Researcher: The target is a metallopeptidase family protein from bacteria, and the binder is an antibody Fv with a heavy chain (HC) and a light chain (LC), each numbered sequentially along the chain shown.

Target: MVKSRAKENGMPTRLRLNAAEFDGVVAQAIERLPEEIRGYLDNMMIAVRNRPSRSMLREVGLNKGDTLLGLFQGVPLVHRSVTAPPLYPDTIYLFQEPLEEVCNTIEELEEQIEITLVHEVAHFVGMTEERLTELGYG

Starting design: VH: EVQLVESGGGVVQPGRSLRLSCAASEFNFSTYFMHWVRQAPGKGLEWVALISKNGKKKYYADSVKGRFTISRDNSKNTLYLQMNSLRAEDTAVYYCARGGRISSGGSGSGMVWGQGTTVTVSS VL: EIVMTQSPAFMSATPGDKVNISCKASQDIDDFLNWYQQKPGEAAIFIIQEDGKAGPGISPRFSGSGYGTDFTLTINNIESEDAAYYFCLQLFMYPYTFGGGTKVEIK

The predicted pose of the binder on its target:
């Protein structure tokens, strides 16, 4: 989980991409990932939303006005019986508006997305902060 | 611009098999989860199956589990649905669909659909 | 699995009308709901994203609202080319499930 303070109140923002442009930056960020990390993404969904939902913010203990850059969602099936088949693919969400709000250039955005993806995969696999630092993402 | 072209539909007898194909172009096929969705005559839409980017994780609706197999060949930009032990209730138009932004139906776009191919299961 | 109940099944409208189509989920799905339009003989197209805004290239006459279990597609100032089959799709959990659809005719 990667947290950020949202910019607010209509201050001019510097970076705004359409969906195709943003998705292209995501693709470039994925190409830059270490092979170990990128391998885990082969079977994960990467979904882009404009902003986190209300329940996503509550799940991670954030308040109105705070926001998220990304979120791994592959948690236990809280509303399913233990006998139901697991049908829920692991998903990493990227939140476009929060990501754009903390970046001034495409290059910064690509790097931020890369960092966000690494940290969400690390959460998924239980990677330690020490290991993340060894990979250059401390 | 995104193009998904399904083929392989036809008329078959109950109990027989049929293989559908979906040729994908104008997008990076290997980076998307892919779906099959069907629509029986005069009925609503039904999600059928989903496959991960590298093809290792597959998900099915209960109505087809054990009988249908989704697969993909990323080198050919092609999605497949192997349909075994066909039943009359499998009669439908089958649509190939790409997930929304990147690999799911997130903000800014949803699933992109092909034109469909018709499967009729009749004795 | 999550049951999506859509109503009405059919409606007729006159050009210029405002129409509402309801989609109700059998459990809380947060805002994980999209809307699609399917014209006869054509592939379905995405029209409404989860925040209720019209998707890329879609007329702003289309909007969505709702959260939790009750969702509405609204078409303002309906036009003859809006005659189509409309359906919702929940994306909260697998299996993804569709509403039964609403056929809209324009007189």
């Amino acid at each position: 989980m990667v947290k950020s303070r949202a910019k607010e109140n209509g201050m001019p923002t510097r970076l705004r991409l359409n969906a195709a442009e943003f998705d292209g930056v995501v693709a470039q960020a994925i190409e830059r990932l270490p092979e170990e990390i990128r391998g885990y993404l082969d079977n994960m969904m990467i979904a882009v939303r404009n902003r986190p939902s209300r329940s996503m913010l509550r799940e991670v203990g954030l308040n109105k006005g705070d926001t998220l850059l990304g979120l791994f969602q592959g948690v236990p099936l809280v509303h399913r019986s233990v006998t139901a088949p697991p049908l829920y693919p692991d998903t990493i969400y990227l939140f476009q508006e929060p990501l754009e709000e903390v970046c001034n250039t495409i290059e910064e955005l690509e790097e931020q997305i890369e960092i966000t993806l690494v940290h969400e995969v690390a959460h998924f696999v239980g990677m330690t902060e020490e290991r993340l630092t060894e990979l250059g993402y401390g | 611009e995104v193009q998904l072209v399904e083929s392989g539909g036809g008329v078959v007898q109950p109990g027989r098999s049929l293989r559908l194909s979906c040729a994908a172009s104008e997008f990076n096929f290997s980076t998307y989860f892919m779906h099959w969705v069907r629509q029986a005559p005069g009925k609503g839409l039904e999600w059928v199956a989903l496959i991960s980017k590298n093809g290792k994780k597959k998900y099915y609706a209960d109505s087809v589990k054990g009988r249908f197999t989704i697969s993909r060949d990323n080198s050919k930009n092609t999605l497949y649905l192997q349909m075994n032990s066909l039943r009359a209730e499998d009669t439908a138009v089958y649509y190939c669909a790409r997930g929304g932004r990147i690999s799911s139906g997130g903000s800014g776009s949803g699933m992109v659909w092909g034109q469909g191919t018709t499967v009729t299961v009749s004795s | 699995e999550i049951v999506m109940t859509q109503s009405p099944a059919f409606m007729s409208a006159t050009p210029g009308d405002k129409v509402n189509i309801s989609c109700k989920a059998s459990q809380d799905i947060d805002d994980f709901l999209n809307w699609y339009q399917q014209k006869p003989g054509e592939a379905a197209i995405f029209i409404i994203q989860e925040d209720g805004k019209a998707g890329p290239g879609i007329s702003p006459r289309f909007s969505g609202s709702g959260y939790g279990t009750d969702f509405t597609l609204t078409i303002n100032n309906i036009e003859s080319e809006d005659a189509a089959y409309y359906f919702c799709l929940q994306l909260f959990m697998y299996p993804y499930t569709f509403g039964g659809g609403t056929k809209v005719e324009i007189k």

Modeller: Structures and outcomes here are both computed, not measured, so real binding may differ.

Researcher: The first round has three mutations: S to L at position 52 and K to R at position 53 in HC, and D to E at position 31 in LC. What do the old residues do?

Modeller: S52 and K53 sit in CDR-H2. S52 packs against the target's N43 and hydrogen-bonds to it. K53 lies against the target's D42, pairs with it backbone to backbone, and hydrogen-bonds to the backbone of L41. In CDR-L1, D31 forms a salt bridge with the target's R49. Against the starting design, the predicted effect is negative. The variant's placement is too uncertain to read new contacts. K to R and D to E both keep their charge, so one suspect is L52, whose side chain cannot hydrogen-bond to N43.

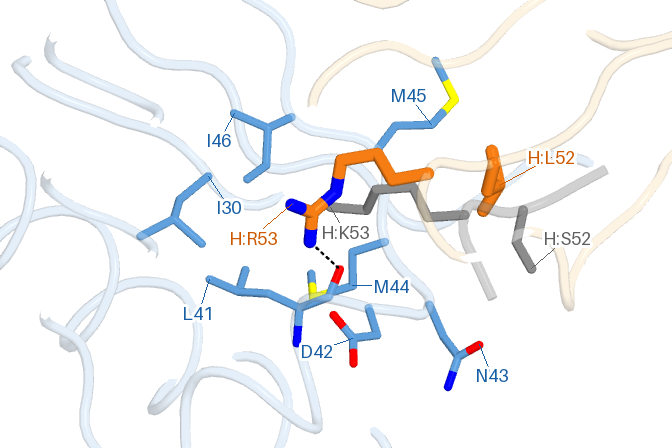
HC mutations K to R at position 53 and S to L at position 52, near target residues L41, D42 and N43, with the old side chains gray, the new ones orange and the target's residues blue. In every panel, a dashed line is a polar contact in that particular model; some don't hold up in repeat predictions, and the text doesn't count them.

Researcher: Next, from the same starting design: K to N at position 53 and R to Y at position 101 in HC, with D to H at position 30 in LC.

Modeller: K53 has the L41 and D42 contacts just described. R101, in CDR-H3, packs on the target's A19 and V48, forms a salt bridge with D23 and hydrogen-bonds to Q96. D30, in CDR-L1, hydrogen-bonds to the target's S53 and S55. This variant ranks far lower, and the model settles on no reliable arrangement for it. A likely factor is charge: tyrosine cannot replace arginine's salt bridge with D23.

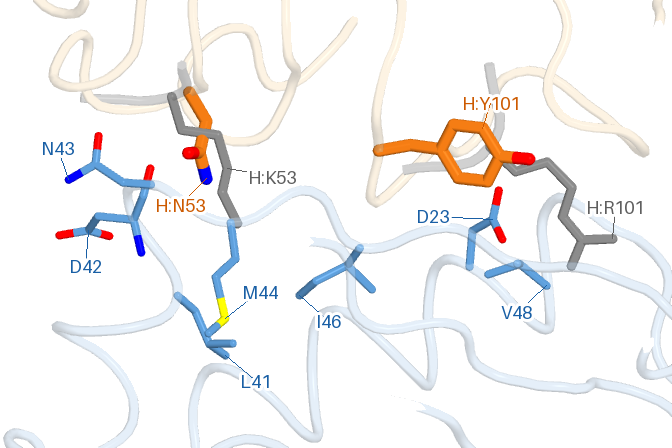
HC mutations R to Y at position 101 and K to N at position 53, near target residues D23, L41, D42 and V48.

Researcher: The starting design is still the working design, then. What about F to M at position 33 and S to R at position 52 in HC, plus Y to L at position 96 in LC?

Modeller: F33, in CDR-H1, packs on a run of target residues: N43, M44 and M45. S52 holds N43 as before. Y96, in CDR-L3, only grazes the target's M45. By the score the variant is much inferior to the working design. Its contacts can't be read with any trust. Perhaps position 52 is the trouble, since arginine puts a long, charged side chain where a small one sat.

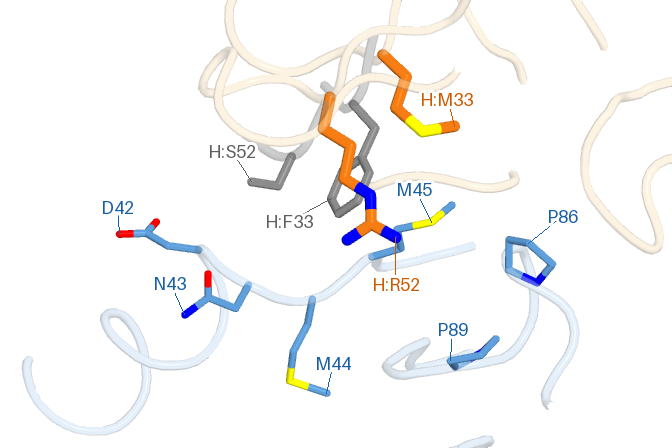
HC mutations F to M at position 33 and S to R at position 52, near target residues N43, M44 and M45.

Researcher: And a gentler change at 33: F to Y, together with S to A at position 107 in HC and F to H at position 32 in LC?

Modeller: F33 covers N43, M44 and M45. S107, in CDR-H3, has slight contact with the target's R49. F32, in CDR-L1, packs on the target's M56 and Y93. The variant ranks lower, and again no dependable interface emerges. Histidine is more polar than phenylalanine, which may suit the greasy side chain of M56 less well, but the three mutations can't be separated.

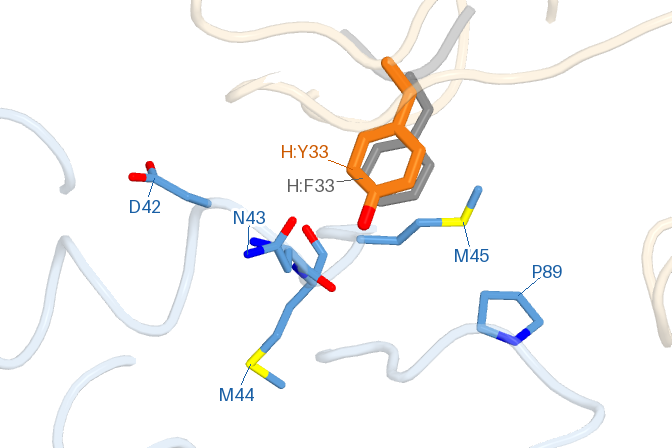
HC mutation F to Y at position 33, near target residues N43, M44, M45 and P89.

Researcher: The next round is all HC: N to H at position 54, R to L at position 101 and S to F at position 103.

Modeller: N54, in CDR-H2, packs on the target's D42 and hydrogen-bonds to N43. R101 has its salt bridge with D23, along with A19, V48 and Q96. S103, also in CDR-H3, pairs backbone to backbone with the target's I46. The predicted effect is negative, with the variant's pose left unresolved. Leucine, like tyrosine earlier, has no charge to offer D23, which may be part of the cost.

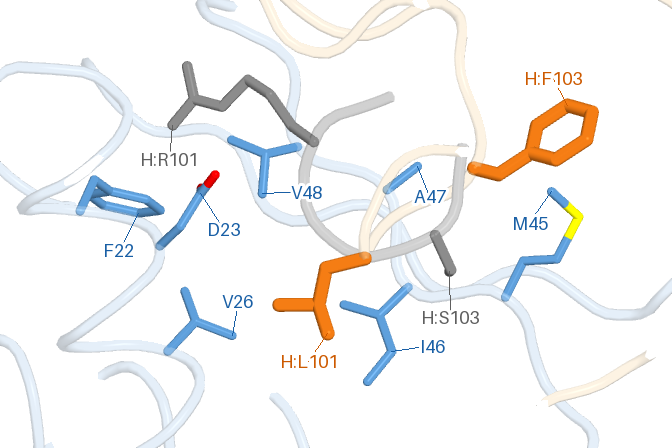
HC mutations R to L at position 101 and S to F at position 103, near target residues D23, I46, A47 and V48.

Researcher: Still from the starting design: F to T at position 33 and N to Q at position 54 in HC, and F to L at position 32 in LC?

Modeller: The old residues are familiar: F33 on N43, M44 and M45; N54 on D42 and N43; LC F32 on M56 and Y93. The result is strongly negative against the working design, and the model can't place the variant convincingly. Threonine is smaller and more polar than phenylalanine, so it probably covers the two methionines less well.

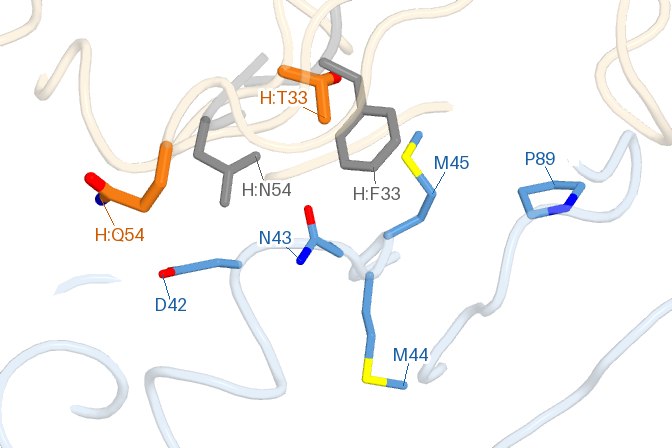
HC mutations F to T at position 33 and N to Q at position 54, near target residues D42, N43, M44 and M45.

Researcher: Now a round entirely in LC: F to L at position 32, Y to F at position 94 and Y to K at position 96.

Modeller: F32 packs on M56 and Y93. Y94, in CDR-L3, packs on the target's Y88 and P89, while Y96 only grazes M45. The variant ranks higher and becomes the working design. L32 now lies against R49, F94 keeps Y88 and P89 and adds M45, and K96 has no lasting contact. Elsewhere, HC L50 reaches P89 and LC D30 packs on S53, but two salt bridges go: HC K57 with D90 and LC D31 with R49. Losing tyrosine's hydroxyl may suit position 94 beside M45 and P89, though no variant tests that alone.

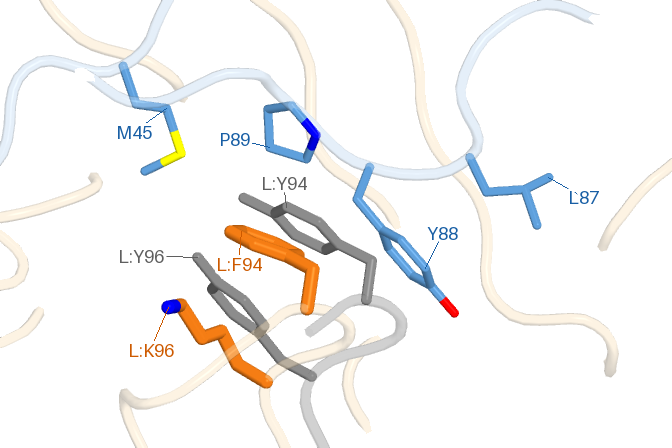
LC mutations Y to F at position 94 and Y to K at position 96, near target residues M45, Y88 and P89.

Researcher: On that new working design: G to Q at position 99 and I to R at position 102 in HC, with K to Y at position 96 in LC?

Modeller: G99 and I102 are both in CDR-H3. G99 has no steady contact with the target, I102 packs on A47, and K96 touches nothing consistently. This variant is superior by the score and is carried forward. Q99 packs on M45. R102 packs on A19 and V48, forms a salt bridge with D23 and hydrogen-bonds to Q96, while R101 gives up its own contacts with A19 and D23. Y96 lightly meets M45 and P89. The binder also shifts, and LC D31 regains its salt bridge with R49. The opposite charges of R102 and D23 plausibly help, though this is partly a handover from R101.

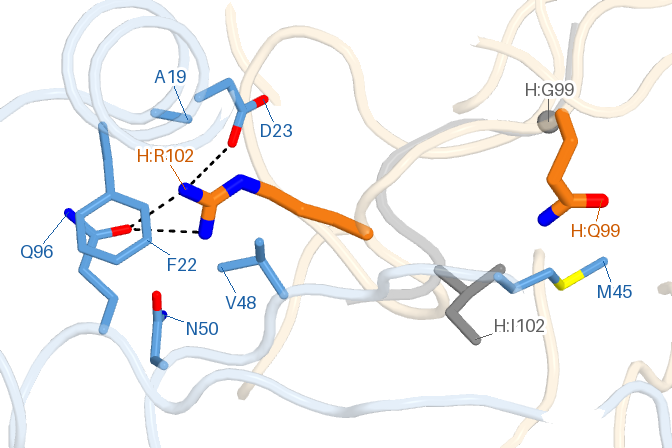
HC mutations I to R at position 102 and G to Q at position 99, near target residues A19, D23, M45 and Q96.

Researcher: From there, L to M at position 50 in HC, with M to Y at position 93 and F to I at position 94 in LC.

Modeller: L50, in CDR-H2, packs on M45. M93, in CDR-L3, lightly touches Y88, and F94 packs on L87, Y88 and P89. The variant ranks lower. Yet M50 holds M45 and adds P89, Y93 packs on L87 and Y88, and I94 keeps Y88 and P89 while pairing with L87 through the backbone. These contacts don't explain the drop.

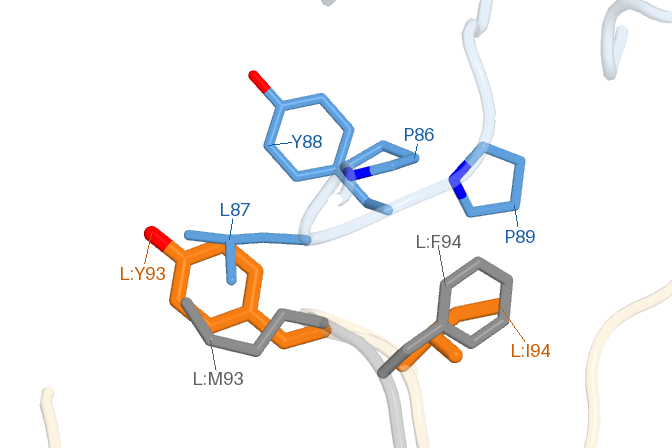
LC mutations F to I at position 94 and M to Y at position 93, near target residues L87, Y88 and P89.

Researcher: So the working design stands. Next: F to Y at position 33 and S to V at position 52 in HC, with Y to V at position 96 in LC.

Modeller: F33 packs on N43, M44 and M45, S52 hydrogen-bonds to N43, and Y96 lightly touches M45 and P89. The predicted effect is strongly negative. Y33 gains hydrogen bonds to the backbone of N43, M44 and M45, and HC K57 regains its salt bridge with D90. V52 still packs on N43 but without the hydrogen bond, and V96 has no steady contact. Valine's inability to hydrogen-bond through its side chain may account for some of the loss.

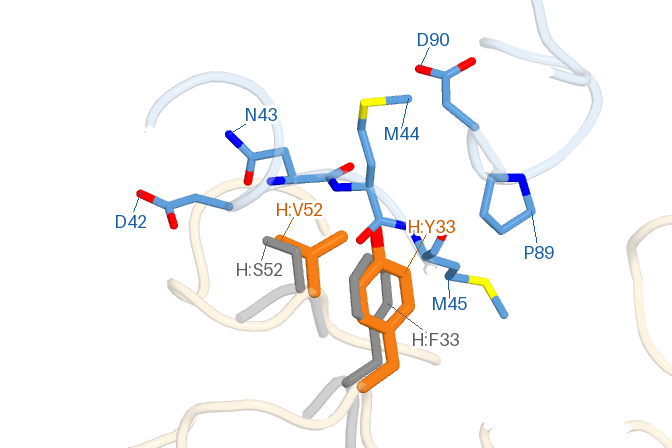
HC mutations F to Y at position 33 and S to V at position 52, near target residues N43, M44 and M45.

Researcher: What about K to T at position 56 and R to F at position 102 in HC, plus D to A at position 30 in LC?

Modeller: K56, in CDR-H2, lightly touches N43. R102 holds D23, Q96, A19 and V48, and D30 hydrogen-bonds to S53. The variant is far inferior by the score. The binder moves: T56 hydrogen-bonds to N43, F102 settles among D23, V26, A27, I30 and I46, and A30 has only a light touch on S53. F102 finds plenty of greasy surface, but it can't form a salt bridge with D23, a probable part of the cost.

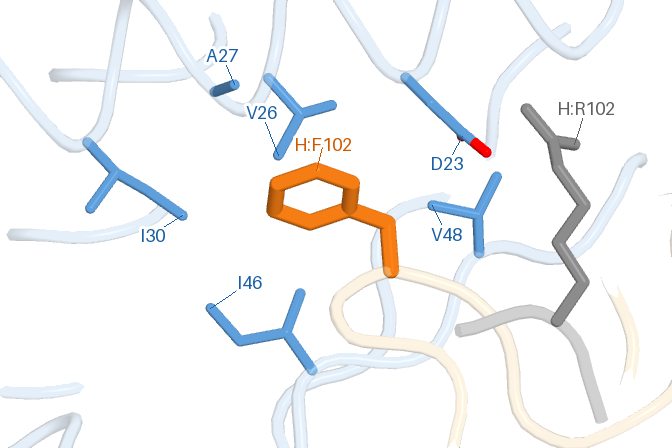
HC mutation R to F at position 102, near target residues D23, V26, A27, I30 and I46.

Researcher: Another swap at 102: R to I, with K to Y at position 53 in HC and Y to F at position 96 in LC.

Modeller: R102 has the same four partners. K53 packs on D42, pairs with its backbone and hydrogen-bonds to the backbone of L41 and M44. Y96 grazes M45 and P89. Against the working design, this one ranks far lower. I102 packs only on V26, Y53 barely meets L41, and F96 packs on P89. With the binder shifted, HC K56 forms a salt bridge with D42, but S52 loses N43. Two positive charges facing acidic residues are gone, which probably hurts.

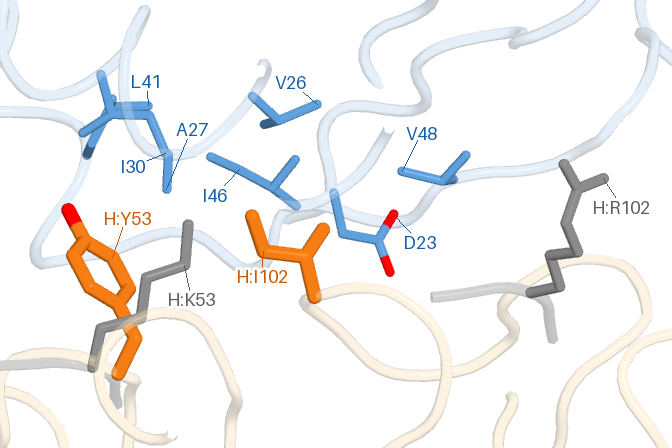
HC mutations R to I at position 102 and K to Y at position 53, near target residues D23, V26 and L41.

Researcher: Then S to Q at position 107 in HC, with L to F at position 32 and L to Q at position 91 in LC.

Modeller: S107 lightly touches D23, L32 has slight contact with R49 and Y93, and L91, in CDR-L3, has no steady contact. The predicted effect is positive, and the variant becomes the working design. F32 again packs on M56 and Y93. Neither Q107 nor Q91 makes a steady contact, and LC E50 loses a hydrogen bond to the backbone of R51. The larger, aromatic side chain at 32 is the likeliest contributor, though the round doesn't isolate it.

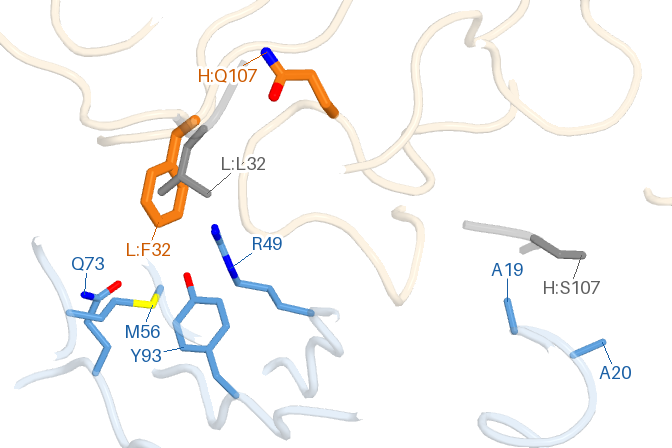
LC mutation L to F at position 32 and HC mutation S to Q at position 107, near target residues R49, M56 and Y93.

Researcher: On this one: L to I at position 50 and S to L at position 103 in HC, and D to S at position 30 in LC?

Modeller: L50 lightly touches M45 and P89, S103 lightly touches A47 and V48, and D30 hydrogen-bonds to S53. The variant ranks lower. I50 keeps only a light touch on M45, L103 packs on A47, and S30 hydrogen-bonds to S55 instead. LC D51, not itself mutated, loses its salt bridge with R51. That lost charge pair may contribute, but the contacts give no firm answer.

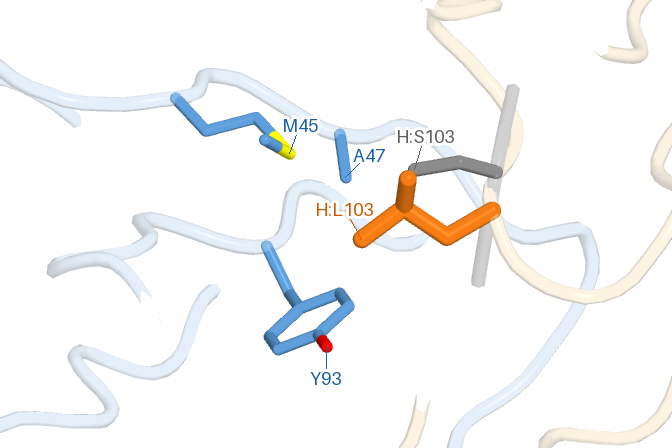
HC mutation S to L at position 103, near target residues M45, A47 and Y93.

Researcher: And F to Y at position 33 in HC, with F to H at position 94 and Y to H at position 96 in LC?

Modeller: F33 covers N43, M44 and M45. F94 packs on L87, Y88 and P89 and pairs with L87 through the backbone, while Y96 grazes P89. By the score, the variant is far inferior. Y33 hydrogen-bonds to the backbone of N43, M44 and M45 and also packs on P89. H94 keeps its packing but loses the backbone pairing, H96 has no steady contact, and LC M93 loses L87. Histidine's greater polarity may suit the surface around L87 and P89 poorly.

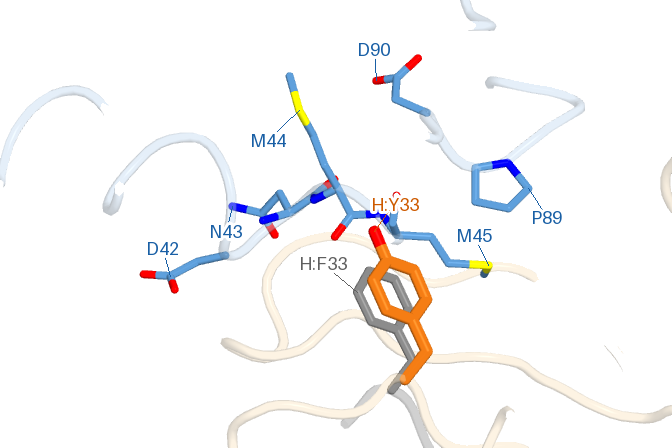
HC mutation F to Y at position 33, near target residues N43, M44, M45 and P89.

Researcher: Next, Q to L at position 99 and R to I at position 102 in HC, with M to R at position 93 in LC.

Modeller: Q99 packs on M45, R102 binds D23 and Q96 and packs on A19 and V48, and M93 packs on L87. The variant ranks far lower than the working design. L99 still packs on M45, but I102 barely reaches V48 and R49, and R93 has no steady contact. The binder shifts, and R101 packs on A19 and D23 without restoring the salt bridge. Losing R102's charge opposite D23 is again a reasonable suspect.

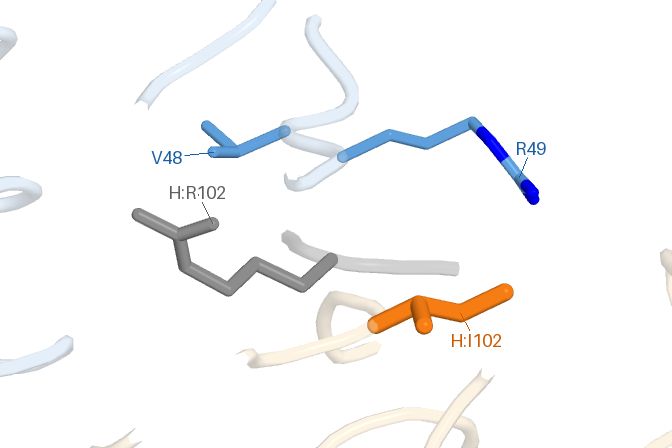
HC mutation R to I at position 102, near target residues V48 and R49.

Researcher: Which design finishes on top?

Modeller: The one from the round with F at LC 32 and Q at HC 107 and LC 91. It ranks far higher than the starting design, and its predicted interface is confident.

Final design: VH: EVQLVESGGGVVQPGRSLRLSCAASEFNFSTYFMHWVRQAPGKGLEWVALISKNGKKKYYADSVKGRFTISRDNSKNTLYLQMNSLRAEDTAVYYCARQGRRSSGGQGSGMVWGQGTTVTVSS VL: EIVMTQSPAFMSATPGDKVNISCKASQDIDDFLNWYQQKPGEAAIFIIQEDGKAGPGISPRFSGSGYGTDFTLTINNIESEDAAYYFCLQQFMFPYTFGGGTKVEIK

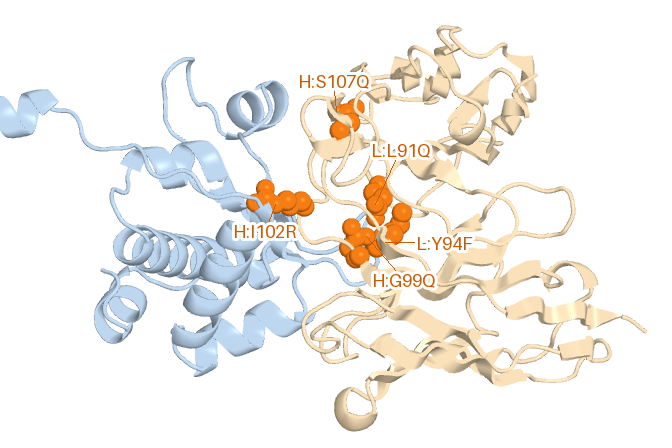
The whole final complex, with the target pale blue, the binder pale orange and the side chains that differ from the start shown as orange spheres.

Researcher: What does this target want from a binder?

Modeller: The predictions favor an aromatic, nonpolar F at HC 33, over N43, M44 and M45. M, T and Y all came in losing rounds, and Y lost even when it gained hydrogen bonds. Beside it, they favor a small, hydrogen-bonding S at HC 52 facing N43, K at HC 53 and N at HC 54 near D42. Since R at 53 also lost, positive charge alone may not be enough there.

In CDR-H3, they favor one arginine placed to pair with D23 and reach Q96. R101 does this at first and R102 later; each round that replaced the arginine in that role with an uncharged residue lost. Q at HC 99 adds packing on M45.

On LC, they favor F at 32 against M56 and Y93, though L also appeared in a winning round. F at 94 suits L87, Y88 and P89, while I and H there came in losing rounds. Acidic residues at 30, 31, 50 and 51 suit the stretch from R49 to S53. Replacements at 30 and 31 lost, while 50 and 51 were never mutated.

What to avoid, on these predictions, is bulk at HC 52, an uncharged residue opposite D23, and extra polarity at HC 33 or LC 94. Q at HC 107 and LC 91 makes no steady contact, so its value is unclear. Mutations always came in threes, so each lesson is a lean, not a proof.